Nanobody variants against Helix-loop-helix protein 15

The target is Helix-loop-helix protein 15 from Rhabditida.

Target sequence: MLMEDGGLDTTSEEYRKLSKAERRKRRRATPKYRNLHATRERIRVESFNMAFSQLRALLPTLPVEKKLSKIEILRFSIAYISFLDNLLQ

Starting nanobody, numbered sequentially along the chain: EVQLVESGGGLVQPGGSLTLSCAASGSTFSIFIAAWYRQAPGKKRELVAGILNPDLGVYADSVKGRFTISRDNAKNSVYLQMNSLRAEDTAVYYCAVVLMDDPLDTHWGQGTLVTVSS

Backbone model:
Amino acid sequence: MLMEDGGLDTTSEEYRKLSKAERRKRRRATPKYRNLHATRERIRVESFNMAFSQLRALLPTLPVEKKLSKIEILRFSIAYISFLDNLLQ
Amino acid sequence: EVQLVESGGGLVQPGGSLTLSCAASGSTFSIFIAAWYRQAPGKKRELVAGILNPDLGVYADSVKGRFTISRDNAKNSVYLQMNSLRAEDTAVYYCAVVLMDDPLDTHWGQGTLVTVSS
């Protein structure tokens, strides 16, 4: 295996005849590239979830113990911001 | 359907006191945000006091130290204790609540008149 990109033979005559776009597509289909993308996607999802946790922590304590969904966090945040906006008028 | 029942308005002399109340009936959902607004003739409606959860009260500068907002979660009710009333407090007072089931929907009372006159 002549490979630095997860099992892709970048020295083959078939590969060398490909366009730049086609070579990129083949490289992105390799197991190594897919594992890298899975890691990047996991980090992105974790960052997204962290941002929601931070936003939830800014909201007042609720009158009932309830874990909010992401859409609920957004909707309560909109209501809270609207209330604060009215206060600052 | 949620219904807000406001009461406690009336005629009072300067320096007097009134307690306004607002009960949210027709819903089992808890109050998230409640507020009292007022509108004097020829003026824009203004926020007087709001109560957040936890029960942290916020006030317009014109009423700080004289008005106190409170809530009773068991009765789904909100109160405004108004002390040291002044002629400029004369207005129609409105209760507004946001419930936990739909925080983008604000429910408004019909208003209760407070007249402060010598």

All structures and changes in binding described here are computed predictions, not measurements.

Trial 1. The binder bearing M100R is predicted to fall far short of the running best, the starting design. In CDR3, M100 lies against target L62, P63 and F76, whereas the arginine variant cannot be placed reliably on the target. A likely cause is the cost of bringing a charged group out of water and onto a nonpolar patch.

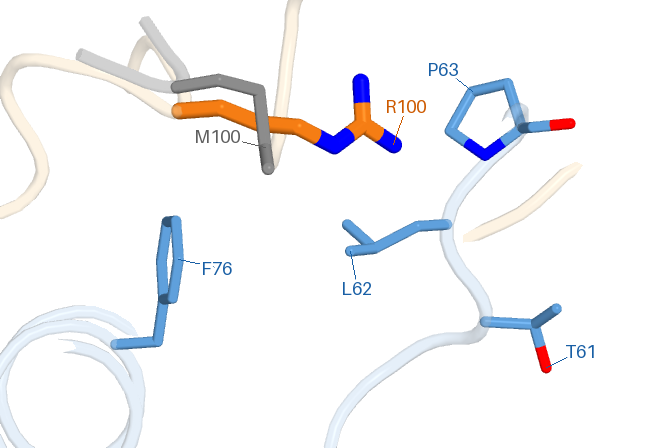
M100R beside target T61, L62, P63 and F76, with the old side chain gray, the new one orange and target residues blue. In every panel, a dashed line is a polar contact in that particular model; a bond that most other predictions lack is treated as absent in the text.

Trial 2. With S30W/L52Y/P54H/M100I, the binder is expected to bind the target less readily. Before the swaps, binder S30 meets target P63, binder L52 sits against target P60, Y80 and F83, and binder P54 grazes target T61. All three become bulky rings while M100 becomes branched, which may crowd the interface. The variant's pose is uncertain, and no single swap can be blamed.

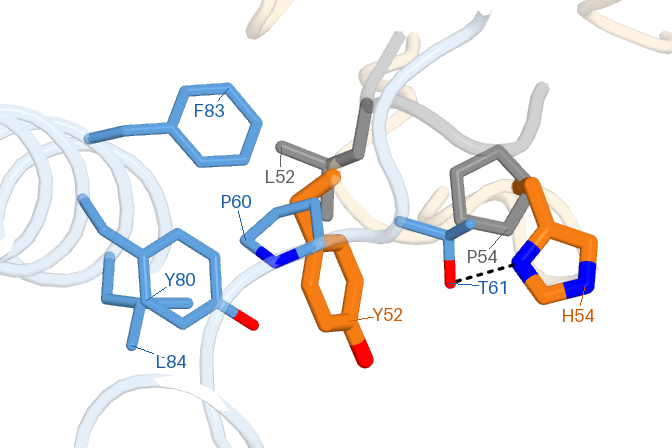
L52Y and P54H with target P60, T61, Y80, F83 and L84.

Trial 3. Flag on F32I: a predicted loss of affinity. In CDR1, F32 rests against target P60, L62 and F76, and the isoleucine variant has no dependable pose. Isoleucine is hydrophobic too, so the loss suggests that the reach or flat face of the ring matters.

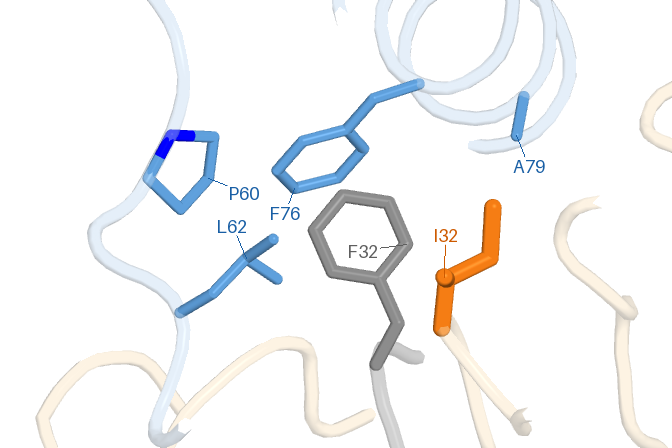
F32I with target P60, L62, F76 and A79.

Trial 4. When F32L is introduced into the running best, modelled binding is greatly weakened. The ring's contacts with target P60, L62 and F76 give way to an uncertain arrangement. Two differently branched aliphatic side chains have now fallen short, which supports a preference for phenylalanine. The contacts do not explain why leucine fares worse than isoleucine.

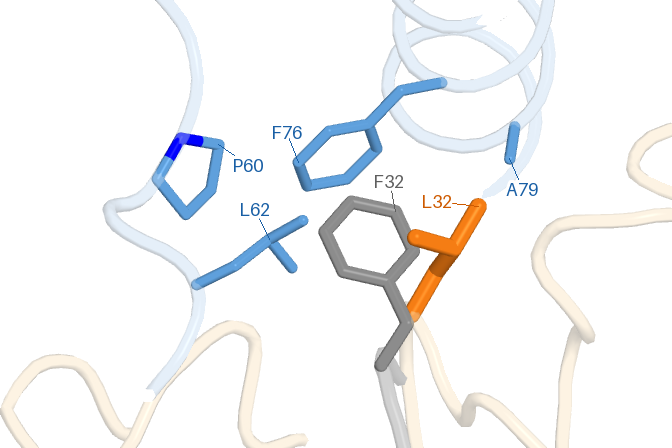
F32L with target P60, L62, F76 and A79.

Trial 5. The computed effect of M100F is to reduce target engagement relative to the running best. The swap keeps a nonpolar side chain at the position facing target L62, P63 and F76, yet no clear binding mode emerges. Flexible methionine may follow the shape of this patch in a way that a rigid ring cannot.

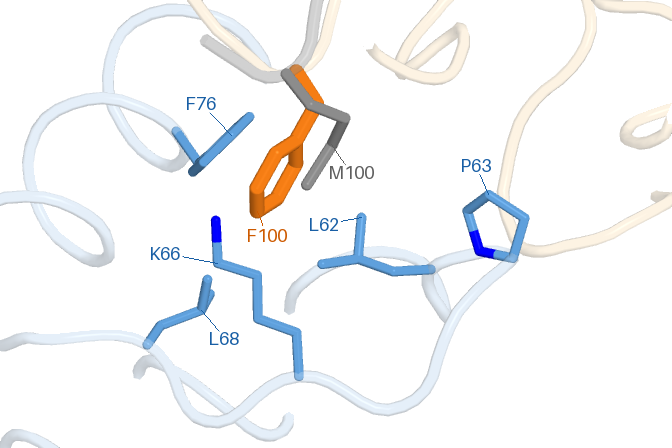
M100F with target L62, P63, K66, L68 and F76.

Trial 6. The binder bearing L52M/M100G underperforms the running best in the prediction. Glycine removes the side chain that covered target L62, P63 and F76, while methionine lengthens the one facing target P60, Y80 and F83. Lost packing at binder position 100 is a plausible cause, but the pose is unresolved and the two effects cannot be separated.

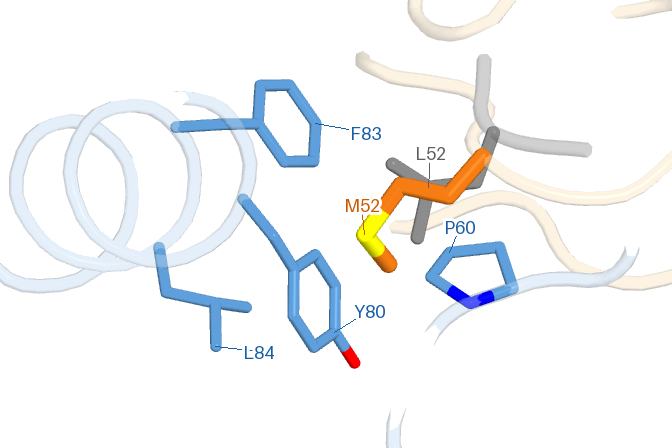
L52M with target P60, Y80, F83 and L84.

Trial 7. With N53G/P54N/V98P/M100F, the binder is predicted to bind less readily. In the running best, binder N53 contacts target T61, binder P54 only brushes it, and binder V98 has no consistent target partner. The new contacts are uncertain. M100F is unfavorable alone and could account for the loss, so this trial says little about the other three swaps.

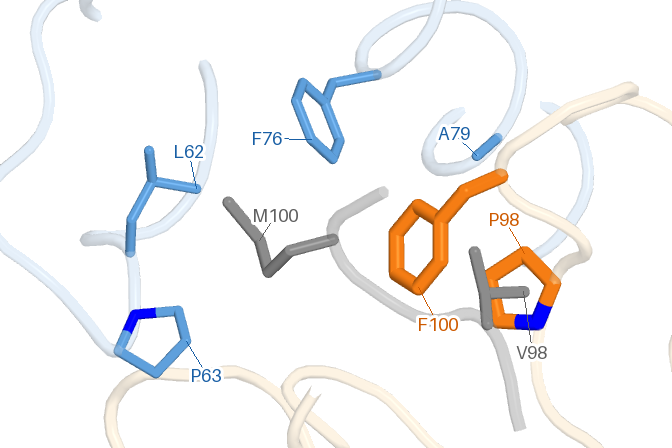
M100F and V98P laid onto the earlier design's pose, with target L62, P63, F76 and A79.

Trial 8. Flag on M100R/D101P: a large predicted loss of affinity. Binder D101 has no lasting contact with the target, while M100R again brings a charge to the position facing target L62, P63 and F76. As with M100R alone, no trustworthy pose results. Trading the neighboring acid for a backbone-restricting proline offers no evident rescue.

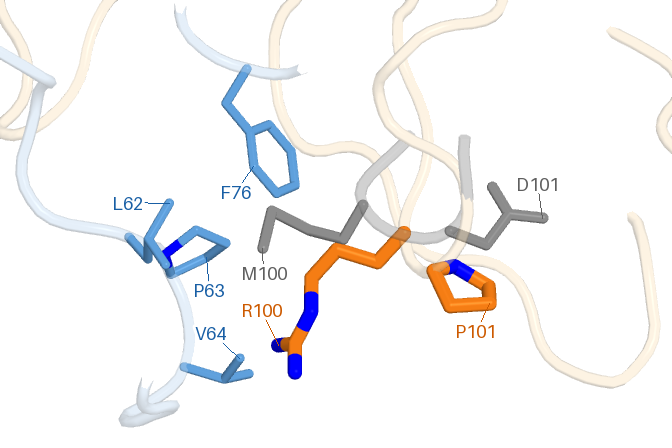
M100R and D101P laid onto the earlier design's pose, with target L62, P63, V64 and F76.

Trial 9. When P103Y is introduced into the running best, predicted binding is weakened. P103 in CDR3 nestles against R75 and F76 on a target helix, and the tyrosine variant's placement is unclear. Proline is compact and restricts the backbone, so the swap may both loosen the loop and add more bulk than this spot accepts.

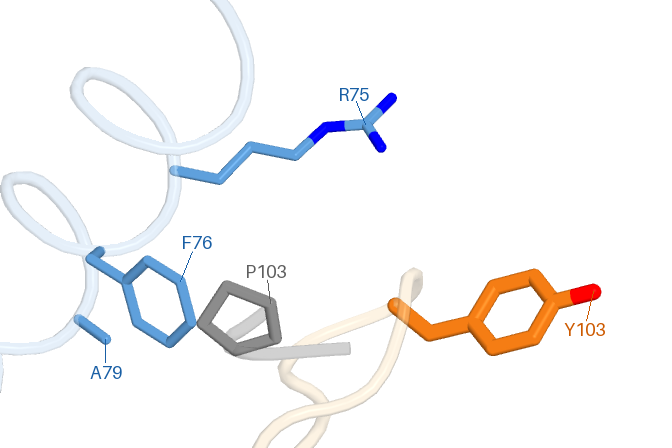
P103Y laid onto the earlier design's pose, with target R75, F76 and A79.

Trial 10. The computed effect of I31Q/G50L/P103G/L104E is a sharp reduction in target engagement. Binder I31 and G50 originally skim target P63 and F83, respectively, while binder P103 and L104 together cover target R75, F76 and I78. No reliable pose shows whether the new glutamate pairs with target R75. A looser CDR3 and added bulk at binder position 50 may both contribute.

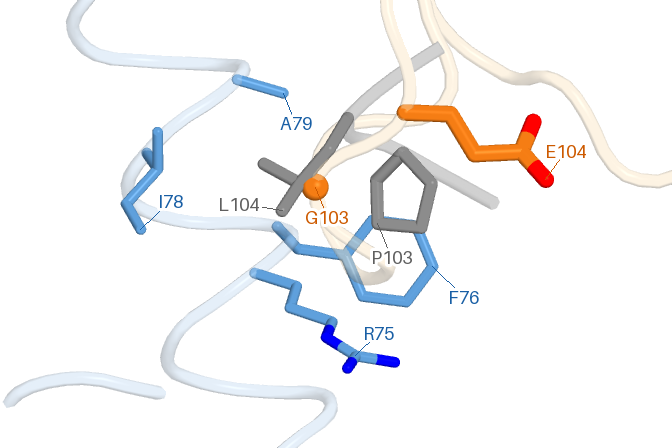
P103G and L104E laid onto the earlier design's pose, with target R75, F76, I78 and A79.

Trial 11. The binder bearing Y59M/L104N is predicted to underperform the running best. Binder Y59 makes only glancing contact with target L87, and binder L104 leans on target R75 and I78. Asparagine may give up that packing while being too short to form a useful polar contact. With two swaps and an unsettled pose, this reading is tentative.

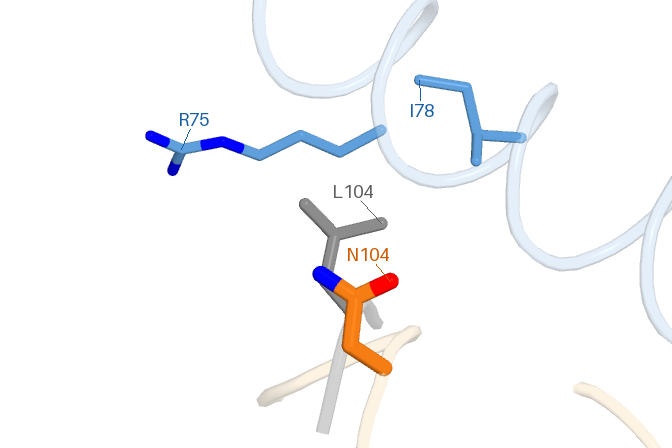
L104N with target R75 and I78.

Trial 12. With S30G/I33A/N53G/M100F, the binder is expected to bind less readily. The first three swaps trim side chains that met target P63, F83 and T61, respectively, and the resulting complex is poorly defined. Alanine probably covers target F83 less well than isoleucine does, but the presence of M100F obscures any separate cost.

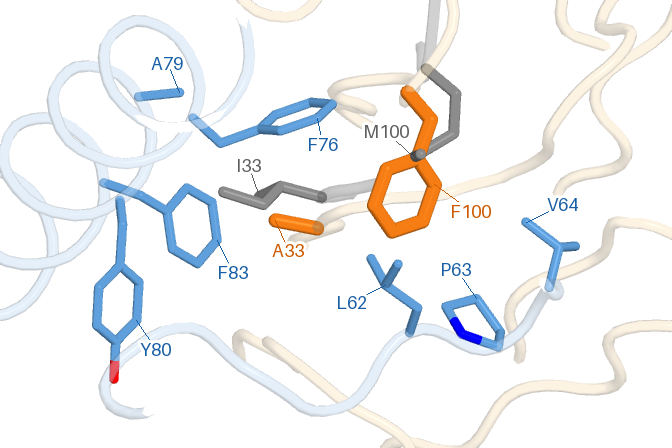
M100F and I33A with target L62, P63, F76, A79, Y80 and F83.

Trial 13. Flag on G50M: a large predicted loss of affinity. G50 in CDR2 hardly reaches target F83, yet the methionine variant has no convincing pose. Glycine may be valuable for the room it leaves, since a long side chain could collide with that ring or displace nearby binder residues. A position with little contact is not necessarily free to change.

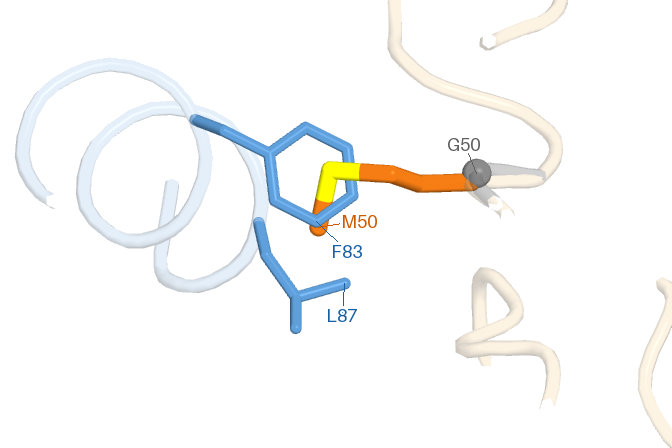
G50M laid onto the earlier design's pose, with target F83 and L87.

Trial 14. When M100Y is introduced into the running best, modelled binding is weakened. Methionine's contacts with target L62, P63 and F76 have no well-defined replacement. Tyrosine fares much like phenylalanine, suggesting that a ring fits poorly here with or without a hydroxyl.

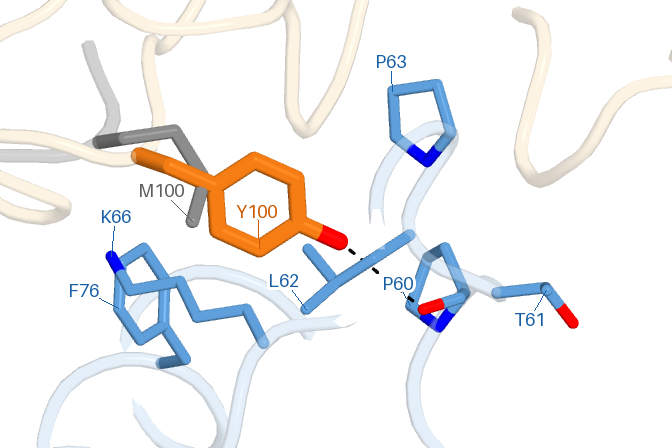
M100Y with target P60, T61, L62, P63, K66 and F76.

Trial 15. The computed effect of F32L/L104T is reduced target engagement. The binder gives up the ring facing target P60, L62 and F76 and the leucine facing target R75 and I78. The loss is milder than with F32L alone, so threonine may compensate in part, though the pose is too uncertain to show how. The starting design remains the running best.

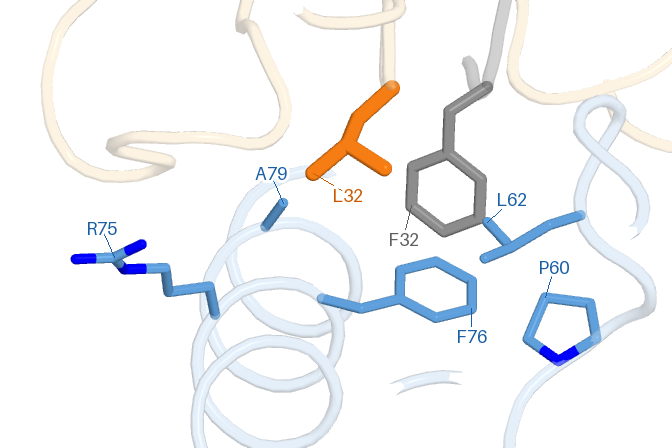
F32L with target P60, L62, R75, F76 and A79.

Trial 16. The binder bearing L52V is predicted to outperform the running best by a wide margin. V52 in CDR2 contacts target P60, Y80 and F83, just as leucine did, so the partners alone do not explain the gain. Valine is shorter and branches nearer the backbone, which may let the binder seat against these rings with less strain. L52V is carried forward.

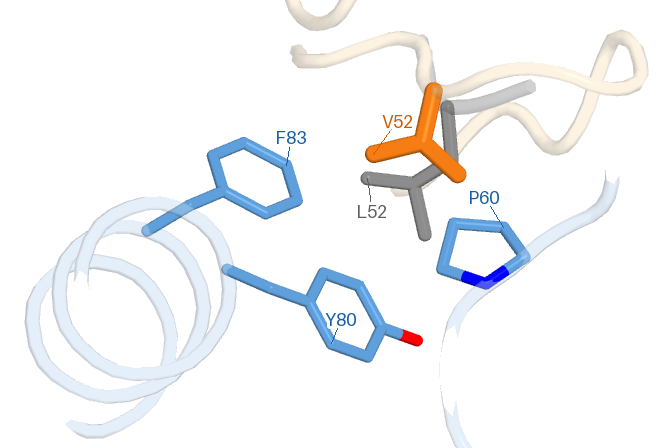
L52V with target P60, Y80 and F83.

Trial 17. With M100K, the binder is expected to bind far less readily than the running best. Methionine's packing against target L62, P63 and F76 is again replaced by an ill-defined complex. Lysine echoes arginine, strengthening the inference that this nonpolar patch tolerates positive charge poorly. M100 stays.

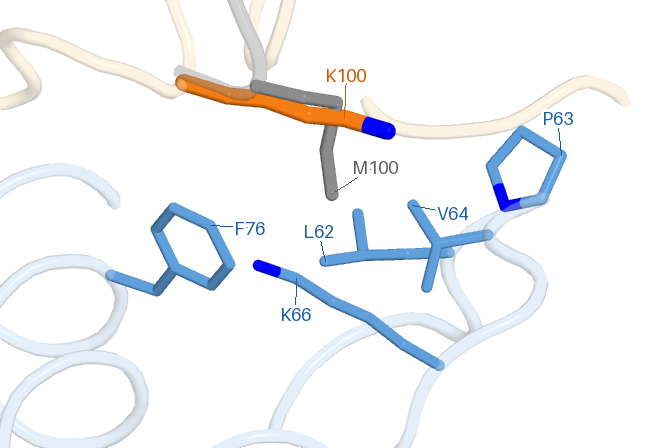
M100K with target L62, P63, V64, K66 and F76.

Trial 18. Flag on N53G/P54N: a predicted gain in affinity. In the running best, binder N53 forms a backbone-to-backbone hydrogen bond with target T61 and contacts target L62 and P63, while binder P54 rests on target P60 and T61. After the swaps, G53 only skims this loop, and N54 takes over the hydrogen bond and lies against target T61 and P63. Binder F32 trades target P60 for A79, and binder L56 and R71 pick up target P60 and P63, respectively. Adding glycine and removing proline probably let CDR2 settle differently, though neither swap is tested alone. Both are carried forward; their benefit may have been masked by V98P/M100F in trial 7, or may depend on V52.

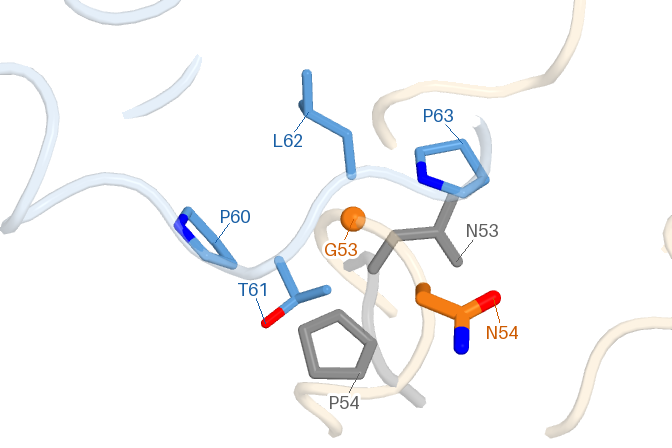
N53G and P54N with target P60, T61, L62 and P63.

Trial 19. When N54I/V58M/Y59D/L104Q is introduced into the running best, predicted binding is improved. Binder I54 keeps the contacts with target T61 and P63, including the backbone hydrogen bond, which needs no polar side chain. The longer binder M58 retains target F83 and L87 and also reaches L84. Binder D59, like the tyrosine before it, only grazes target L87. Binder Q104 gives up target I78 but stays against target R75 and adds a hydrogen bond to it. Elsewhere, binder L47 gains target N86, and binder S30 and R71 lose target P63. Wider hydrophobic coverage and the new hydrogen bond are plausible contributors, but no swap is isolated. All four are carried forward.

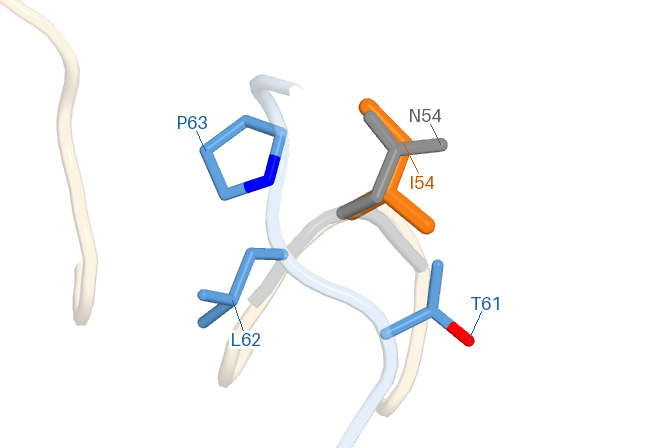
N54I with target T61, L62 and P63.

The best design overall carries L52V/N53G/P54I/V58M/Y59D/L104Q relative to the start. It is predicted to bind far better than the starting nanobody, and its interface is modelled with confidence.

Final sequence: EVQLVESGGGLVQPGGSLTLSCAASGSTFSIFIAAWYRQAPGKKRELVAGIVGIDLGMDADSVKGRFTISRDNAKNSVYLQMNSLRAEDTAVYYCAVVLMDDPQDTHWGQGTLVTVSS

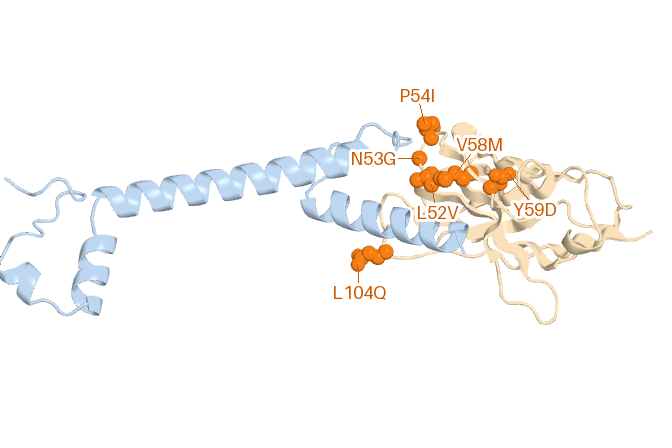
The whole final complex, with the target pale blue, the binder pale orange and side chains that differ from the start as orange spheres.

The predictions favor a closely fitted, mostly nonpolar binder surface covering the target's P60 to P63 loop and its helical face from R75 to L87. Around target L62 and F76, they favor an aromatic F32 and a flexible, uncharged M100 on the binder, with a compact P103 against target R75 and F76. Around target F83, they favor a small branched V52, the clearest single improvement, and glycine at binder position 50. Binder I33, L47 and M58 add hydrophobic cover along that helix, although their individual contributions are untested.

Hydrogen bonds border this core in the preferred design: the binder's I54 backbone to target T61, framework Y37 to target N86, and binder Q104 to target R75. Alongside V52, the predictions favor glycine at binder position 53 together with a non-proline residue at 54. On the binder, they argue against positive charge or aromatic rings at 100, leucine or isoleucine at 32, a long side chain at 50, and tyrosine in place of P103. At these core positions, size and shape appear to matter as much as hydrophobicity.